Scientist: A methionine lies among the hydrophobic side chains on a helical face of our target, an LXG domain-containing protein from Secundilactobacillus. The binder is a nanobody, numbered sequentially along its chain.

The target is: MKPNNMASYLPVLTQIIENTDKTGGEMNADFEQLRQAIDQDQVAGLGTETLTTIKATFQKGTDTYTQNLNQLQQASVPVRILGKHKQLVSAYRNYAEACQAMVNAIDPEQQTVDVEAFDTSEHEQENMMEKVTNAAQRIMATVM

The starting nanobody is: EVQLVESGGGLVQAGGSLRLSCVASGITDDDDLMAWYRQPPGNERDWVATILARFIFYADSVKGRFTVSRDNAKNTLYLQMNSLEPEDTATYYCWDFNHDIWGQGTLVTVSS

A model of the two together, with the target as the first chain:
Amino acid sequence: MKPNNMASYLPVLTQIIENTDKTGGEMNADFEQLRQAIDQDQVAGLGTETLTTIKATFQKGTDTYTQNLNQLQQASVPVRILGKHKQLVSAYRNYAEACQAMVNAIDPEQQTVDVEAFDTSEHEQENMMEKVTNAAQRIMATVM
Amino acid sequence: EVQLVESGGGLVQAGGSLRLSCVASGITDDDDLMAWYRQPPGNERDWVATILARFIFYADSVKGRFTVSRDNAKNTLYLQMNSLEPEDTATYYCWDFNHDIWGQGTLVTVSS
């Protein structure tokens, strides 16, 4: 057993990280379908109904990430990791914003994707998830 | 009841490699957080690595040399240890957060 004054914080971090991973996995198939269509210049070929479904899937995932951010902001944070937690919150906020930017790049009505915005948002998601992971690593190194 | 059984320890020369296994039994669901710890002779138990979902976190002293992986079909957590140093000599333990249980440990001895 690893008892410490962080017993209430570790479950919160665990739930957020696990939920983030699950949510990303649930969007994977739709992301790969859209990414392939973008790369082949065949976005219009997916059609309005498919693009609407993909956009809705990404919006649902983004809403989940925003809920996770709110939970992180409301968490009781031990003093020893307060600074590390703030870094986690900042990185997570940027991650959620990048996810929203990707959703906003999809226009089902016009059957288009703003490819520059989509690519930028994908890159930012990767960068910010790396920062989320690094912040979580620093917290884990302290609480574990 | 949940049980963890470590194996794969042994004697190895510095620079060598070993792979440790932690077989979990009695676990029926997604186990969110598992970790490897080690206890060097005469010292306190030190954190080595944690797996949380698909994310893996390492102590600075082992980063780049140790790799954690999981085989869900076998309910087994692995610790691949490369470039072993005498300072890695310890009894290695697997820990499950949700059930707060430890395995019996497996001894790793790294000779100069």
């Amino acid at each position: 057993m690893k008892p410490n004054n962080m017993a209430s914080y570790l479950p919160v971090l665990t739930q957020i990280i696990e939920n983030t991973d699950k949510t990303g996995g649930e969007m994977n198939a739709d992301f790969e379908q859209l990414r392939q269509a973008i790369d082949q210049d065949q976005v219009a070929g997916l059609g309005t109904e498919t693009l609407t479904t993909i956009k809705a899937t990404f919006q649902k995932g983004t809403d989940t990430y925003t809920q996770n951010l709110n939970q992180l902001q409301q968490a009781s944070v031990p003093v020893r990791i307060l600074g590390k937690h703030k870094q986690l919150v900042s990185a997570y906020r940027n991650y959620a914003e990048a996810c929203q930017a990707m959703v906003n790049a999809i226009d089902p009505e016009q059957q288009t994707v703003d490819v520059e915005a989509f690519d930028t948002s994908e890159h930012e998601q990767e960068n910010m998830m790396e920062k989320v992971t690094n912040a979580a690593q620093r917290i884990m190194a302290t609480v574990m | 009841e949940v049980q963890l059984v470590e194996s794969g320890g042994g004697l190895v020369q510095a620079g060598g490699s070993l792979r440790l296994s932690c077989v979990a039994s009695g676990i029926t669901d997604d186990d969110d957080l598992m970790a490897w710890y080690r206890q060097p002779p005469g010292n306190e138990r030190d954190w080595v690595a944690t797996i949380l979902a698909r994310f893996i976190f390492y102590a600075d002293s082992v980063k780049g040399r140790f790799t954690v992986s999981r085989d869900n079909a076998k309910n087994t957590l692995y610790l691949q240890m490369n470039s072993l140093e005498p300072e890695d000599t310890a009894t290695y333990y697997c820990w499950d957060f949700n059930h707060d249980i430890w395995g019996q440990g497996t001894l790793v001895t790294v000779s100069s």

How do they meet?

Colleague: That methionine, the target's M140, lies against binder W47 and F57. The target also presents L10, I17, M144 and the acidic E18 and D21. All structures and outcomes here are computed, with no experimental support.

Scientist: Binder D32, in CDR1, rests against the target's similarly charged E18. Is D32G bad news for predicted binding?

Colleague: No, it's good news, and this variant becomes the reference, the design to build on and compare against. G32 only grazes E18, while binder T50 and L52 gain contacts with target M140 and E18, respectively. Relief of charge repulsion probably helps.

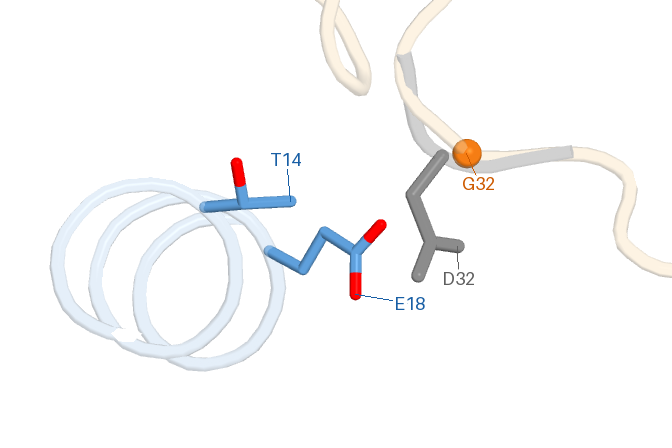
D32G beside target T14 and E18, with the old side chain gray, the new orange and target residues blue. These views use one predicted model apiece and draw its polar contacts as dashes; a bond that most other predictions lack is treated as absent in the text.

Scientist: Binder L33 brushes target L10, E18 and M140, among others, Y58's backbone hydrogen-bonds to target Q137, and D100 has no lasting contact. Is the binder worse after L33E, Y58D and D100W?

Colleague: Yes, it is predicted to bind far worse. The backbone bond survives and W100 reaches target A7, S8 and P11, but E33 presses an acid against E18. Repulsion is plausible, though no substitution is isolated.

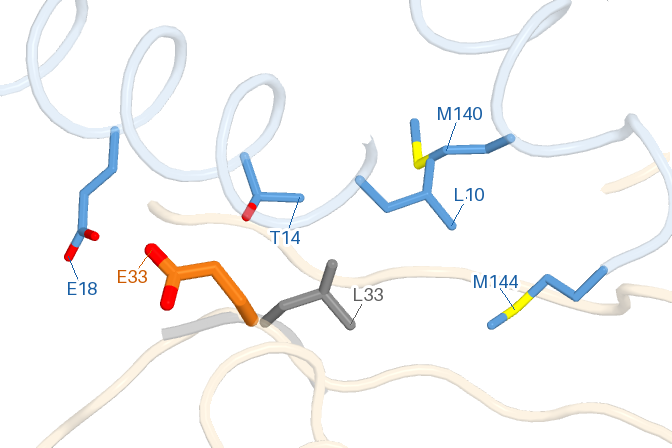
L33E with target L10, T14, E18, M140 and M144.

Scientist: Back on the reference, G32 skims target E18. Does G32H make a weaker binder?

Colleague: No, predicted binding is essentially unchanged, and G32 stays. Histidine also just grazes E18, suggesting that losing the acid matters more than being small.

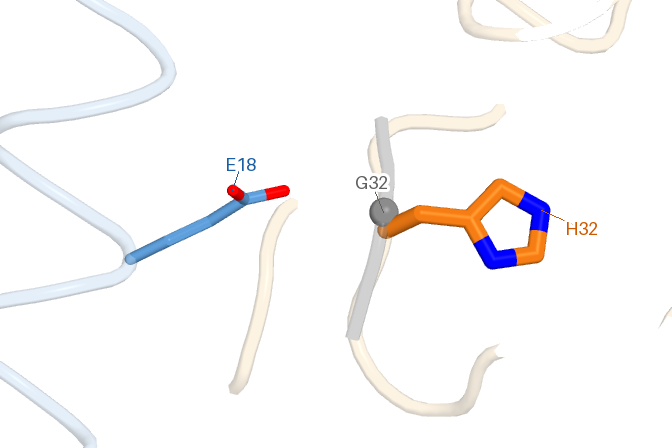
G32H beside target E18.

Scientist: Binder T28 has no stable contact, D31 lies near the target's acidic D21, L52 meets target T14, I17 and E18, and F97 covers target L10 and P11. Does the T28P, D31T, L52V and F97H variant retain less affinity?

Colleague: No, it is predicted to hold more and becomes the reference. P28 stays free, T31 brushes E18, V52 keeps I17, and H97 keeps both partners. Binder G32 gains a backbone hydrogen bond to E18, and L33 settles against target L10 and M140. Removing another acid may help, but the credit cannot be divided.

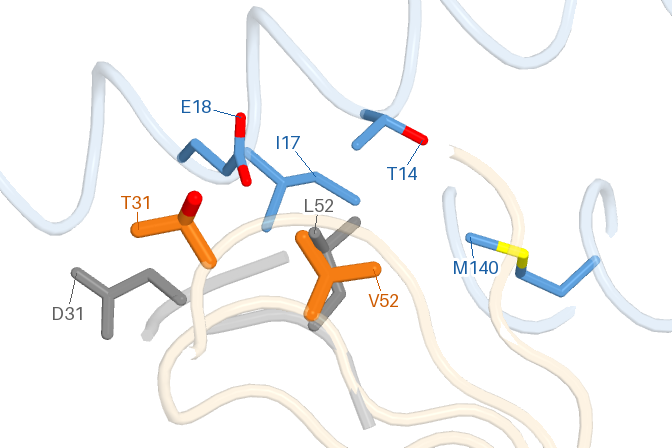
L52V and D31T with target T14, I17, E18 and M140.

Scientist: Binder A53 touches target D21, F57 in CDR2 nestles among target I17, A136, Q137 and M140, and D100 is unengaged. True or false: with A53V, F57G and D100N, it binds less tightly.

Colleague: True, the prediction is far worse. No reliable bound arrangement emerges, so there are no contacts to read. Losing the aromatic ring is one suspect.

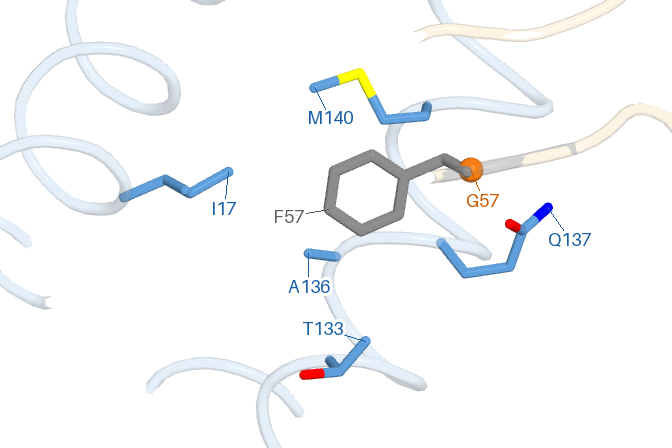
F57G overlaid on the reference pose, with target I17, A136, Q137 and M140.

Scientist: Is F57D alone, replacing the ring in that same patch, bad news?

Colleague: Yes, very bad news for predicted binding, again with no dependable placement. A short, charged side chain probably suits this largely nonpolar patch poorly.

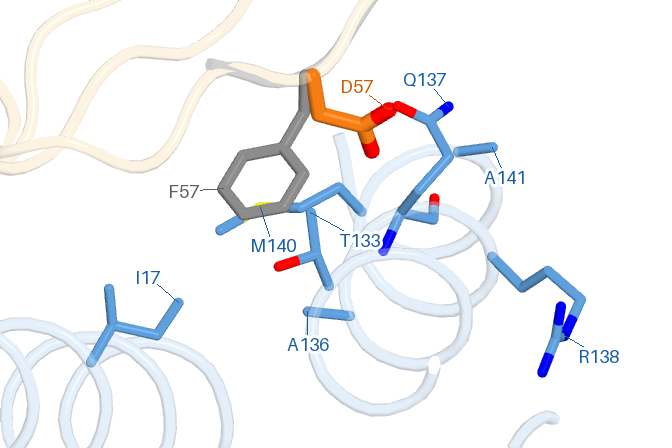
F57D overlaid on the reference pose, with target I17, A136, Q137 and M140.

Scientist: Binder G32 bonds to target E18, A35 grazes target M144, F57 covers its patch, and D100 remains free. Is the binder worse after G32D, A35Q, F57I and D100N?

Colleague: Yes, it is expected to bind far worse, and its position is unresolved. The restored acid and missing ring could both contribute.

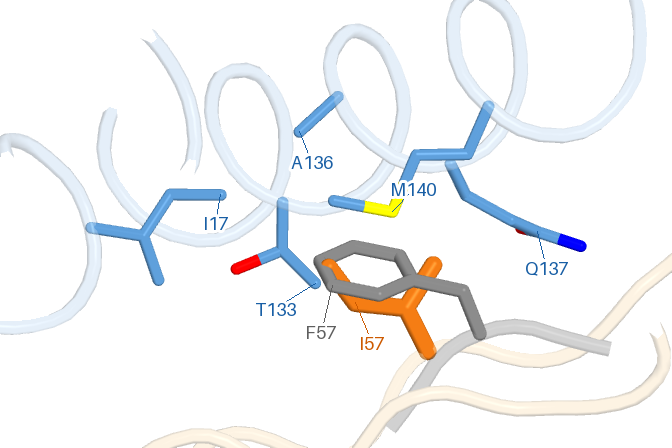
F57I with target I17, A136, Q137 and M140.

Scientist: Binder L33 lies against target L10 and M140. Does L33I weaken binding?

Colleague: Yes, predicted binding is much weaker. I33 merely brushes target T14, binder G32 loses its bond to target E18, and framework Y37 loses its hold on target M144. Branching nearer the backbone may disturb the loop's fit.

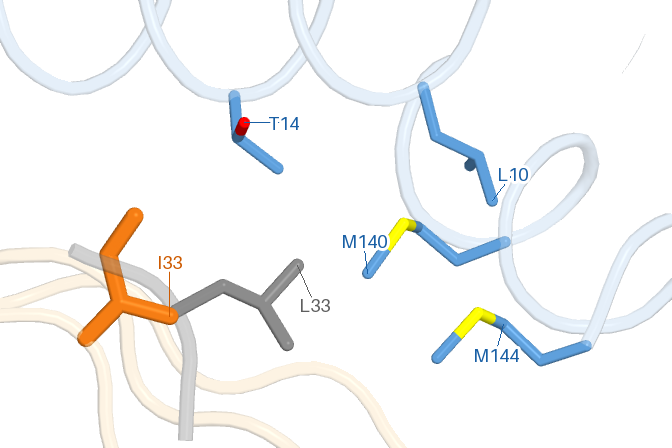
L33I with target L10, T14, M140 and M144.

Scientist: Binder T31 hardly reaches target E18. Does the T31G variant retain less affinity?

Colleague: No, its expected affinity is about the same, and T31 stays. Glycine also skims E18, so little seems lost there, although binder Y37 gives up its hydrogen bond to the target's M144 backbone.

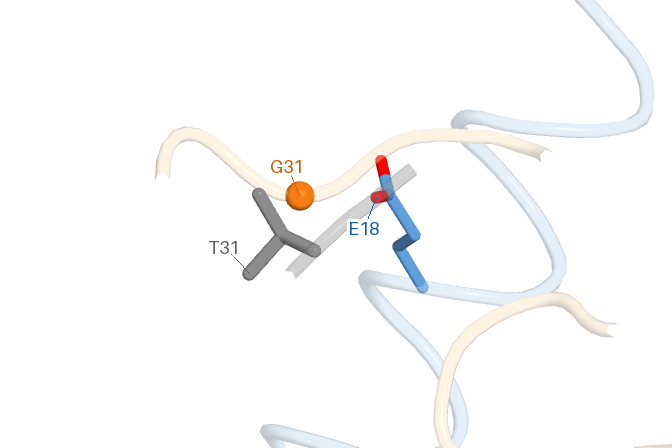
T31G beside target E18.

Scientist: Binder T31 grazes target E18, R54 forms a salt bridge with target D21, W95 in CDR3 leans on target M144, and D100 is free. True or false: T31Y, R54Q, W95F and D100G together loosen binding.

Colleague: True, the predicted loss is large. Q54 touches D21 without the salt bridge, while Y31, F95 and G100 make no lasting contact. Binder G32 loses its bond and L33 its packing. Losing the charge pair and the larger ring may both matter.

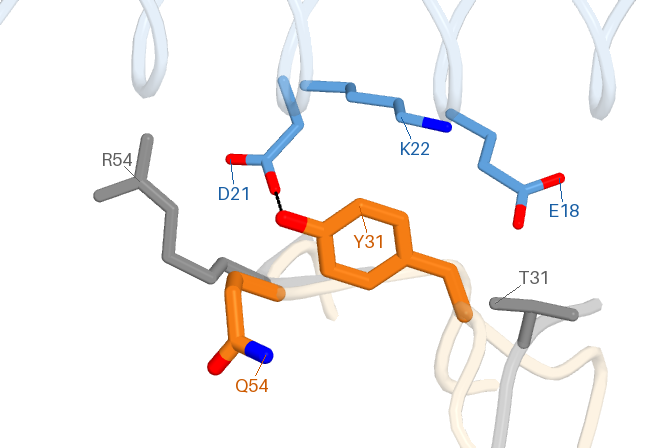
R54Q and T31Y with target E18, D21 and K22.

Scientist: Binder D29, I56 and N98, one in each CDR, have no persistent target contact. Are D29I, I56T and N98K together bad news?

Colleague: No, they're good news for predicted binding, and this becomes the reference. The new residues don't engage the target either. Binder T31 now rests on and hydrogen-bonds to target E18, while R54 loses packing against target D21 but keeps the salt bridge. A less negative binder may suit these acids, though direct contacts don't explain the gain.

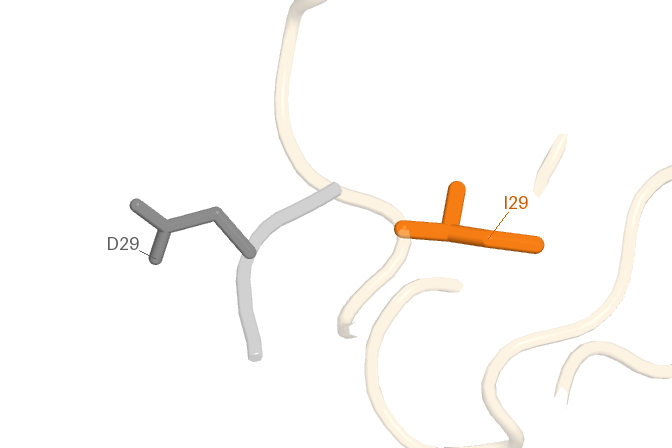
D29I, with the earlier binder overlaid on the new pose and no target residue near enough to draw.

Scientist: Binder A35 just reaches target M144. Is the binder worse after A35F?

Colleague: Yes, its computed binding is far worse. F35 finds no stable partner, binder T31's packing and G32's bond with target E18 disappear, and L33 leaves target L10. The bulk probably displaces CDR1.

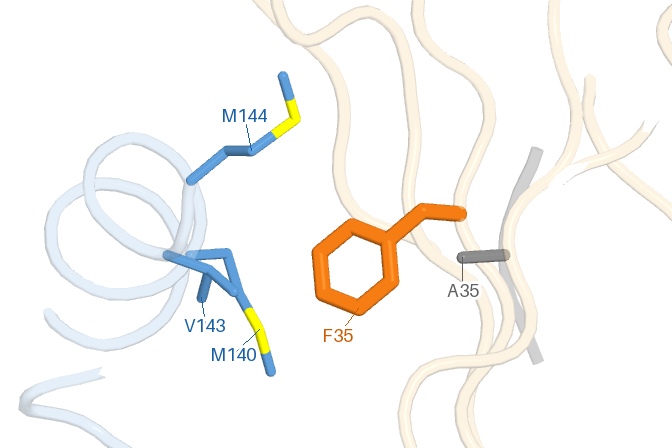
A35F with target M140, V143 and M144.

Scientist: Binder F57 still spans target I17, A136, Q137 and M140. Does F57L make a weaker binder?

Colleague: Yes, a much weaker one by prediction. Leucine keeps only Q137 and M140, while binder T50 loses M140 and V52 loses target T14. Being hydrophobic seems insufficient without the ring's reach.

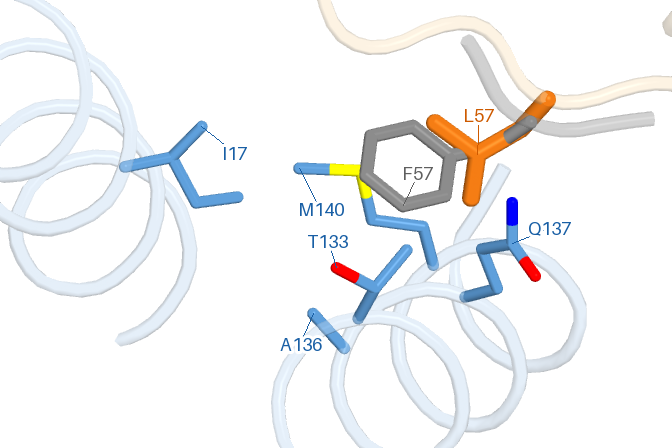
F57L with target I17, A136, Q137 and M140.

Scientist: Beside F57's patch, binder F55 touches target I17, D21 and M129, while H97 covers target L10 and P11. Does the F55I, F57L and H97K variant retain less affinity?

Colleague: Yes, far less is predicted. The binder shifts: I55 takes over F57's former partners, L57 slides toward target A141 and M144, and K97 disengages. Binder G32 also loses its bond to target E18. The rings may set the alignment, but F57L is costly alone, so the other substitutions' effects are uncertain.

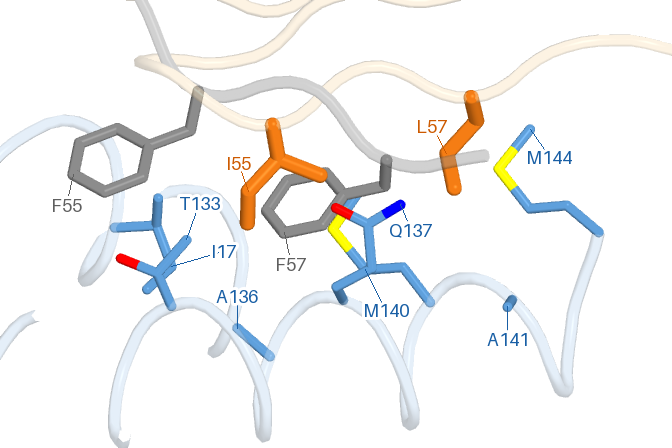
F57L and F55I with target I17, A136, Q137, M140, A141 and M144.

Scientist: Binder T31 and G32 bond to target E18, T50 touches target M140, and A53 meets target D21. True or false: the T31L, G32S, T50V and A53S variant binds less tightly.

Colleague: True, much less tightly as modelled. S32 and S53 preserve their contacts, and V50 adds target M144. However, L31 loses the hydrogen bond and binder W47 leaves M140. Either loss could contribute, though glycine is tolerated at position 31 in the earlier reference.

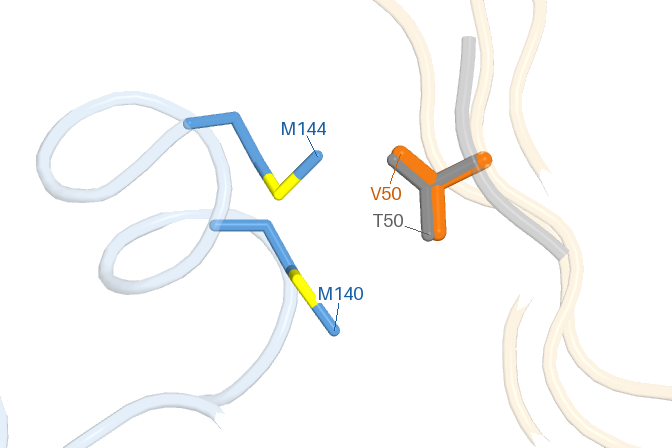
T50V with target M140 and M144.

Scientist: Which design comes out best?

Colleague: The one carrying T28P, D29I, D31T, D32G, L52V, I56T, F97H and N98K, predicted to bind far better than the start, with a confidently modelled interface.

Its sequence is: EVQLVESGGGLVQAGGSLRLSCVASGIPIDTGLMAWYRQPPGNERDWVATIVARFTFYADSVKGRFTVSRDNAKNTLYLQMNSLEPEDTATYYCWDHKHDIWGQGTLVTVSS

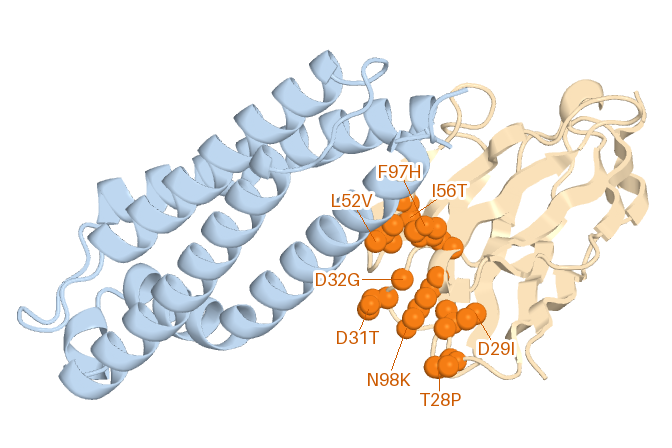
The final complex, with the target pale blue, the binder pale orange and side chains differing from the start as orange spheres.

Scientist: What does this target want from a binder?

Colleague: The predictions favor phenylalanine at binder position 57, spanning target I17 and M140, leucine at 33 against target L10 and M140, and a small residue at 35. Near target E18 and D21, they favor uncharged residues at binder position 32 and probably 31. With less direct evidence, they support keeping binder F55, the R54 salt bridge, a ring at 97, and aromatic Y37, W47 and W95 around target M144. They disfavor acids facing E18, bulk at 35, and even the conservative substitutions L33I and F57L.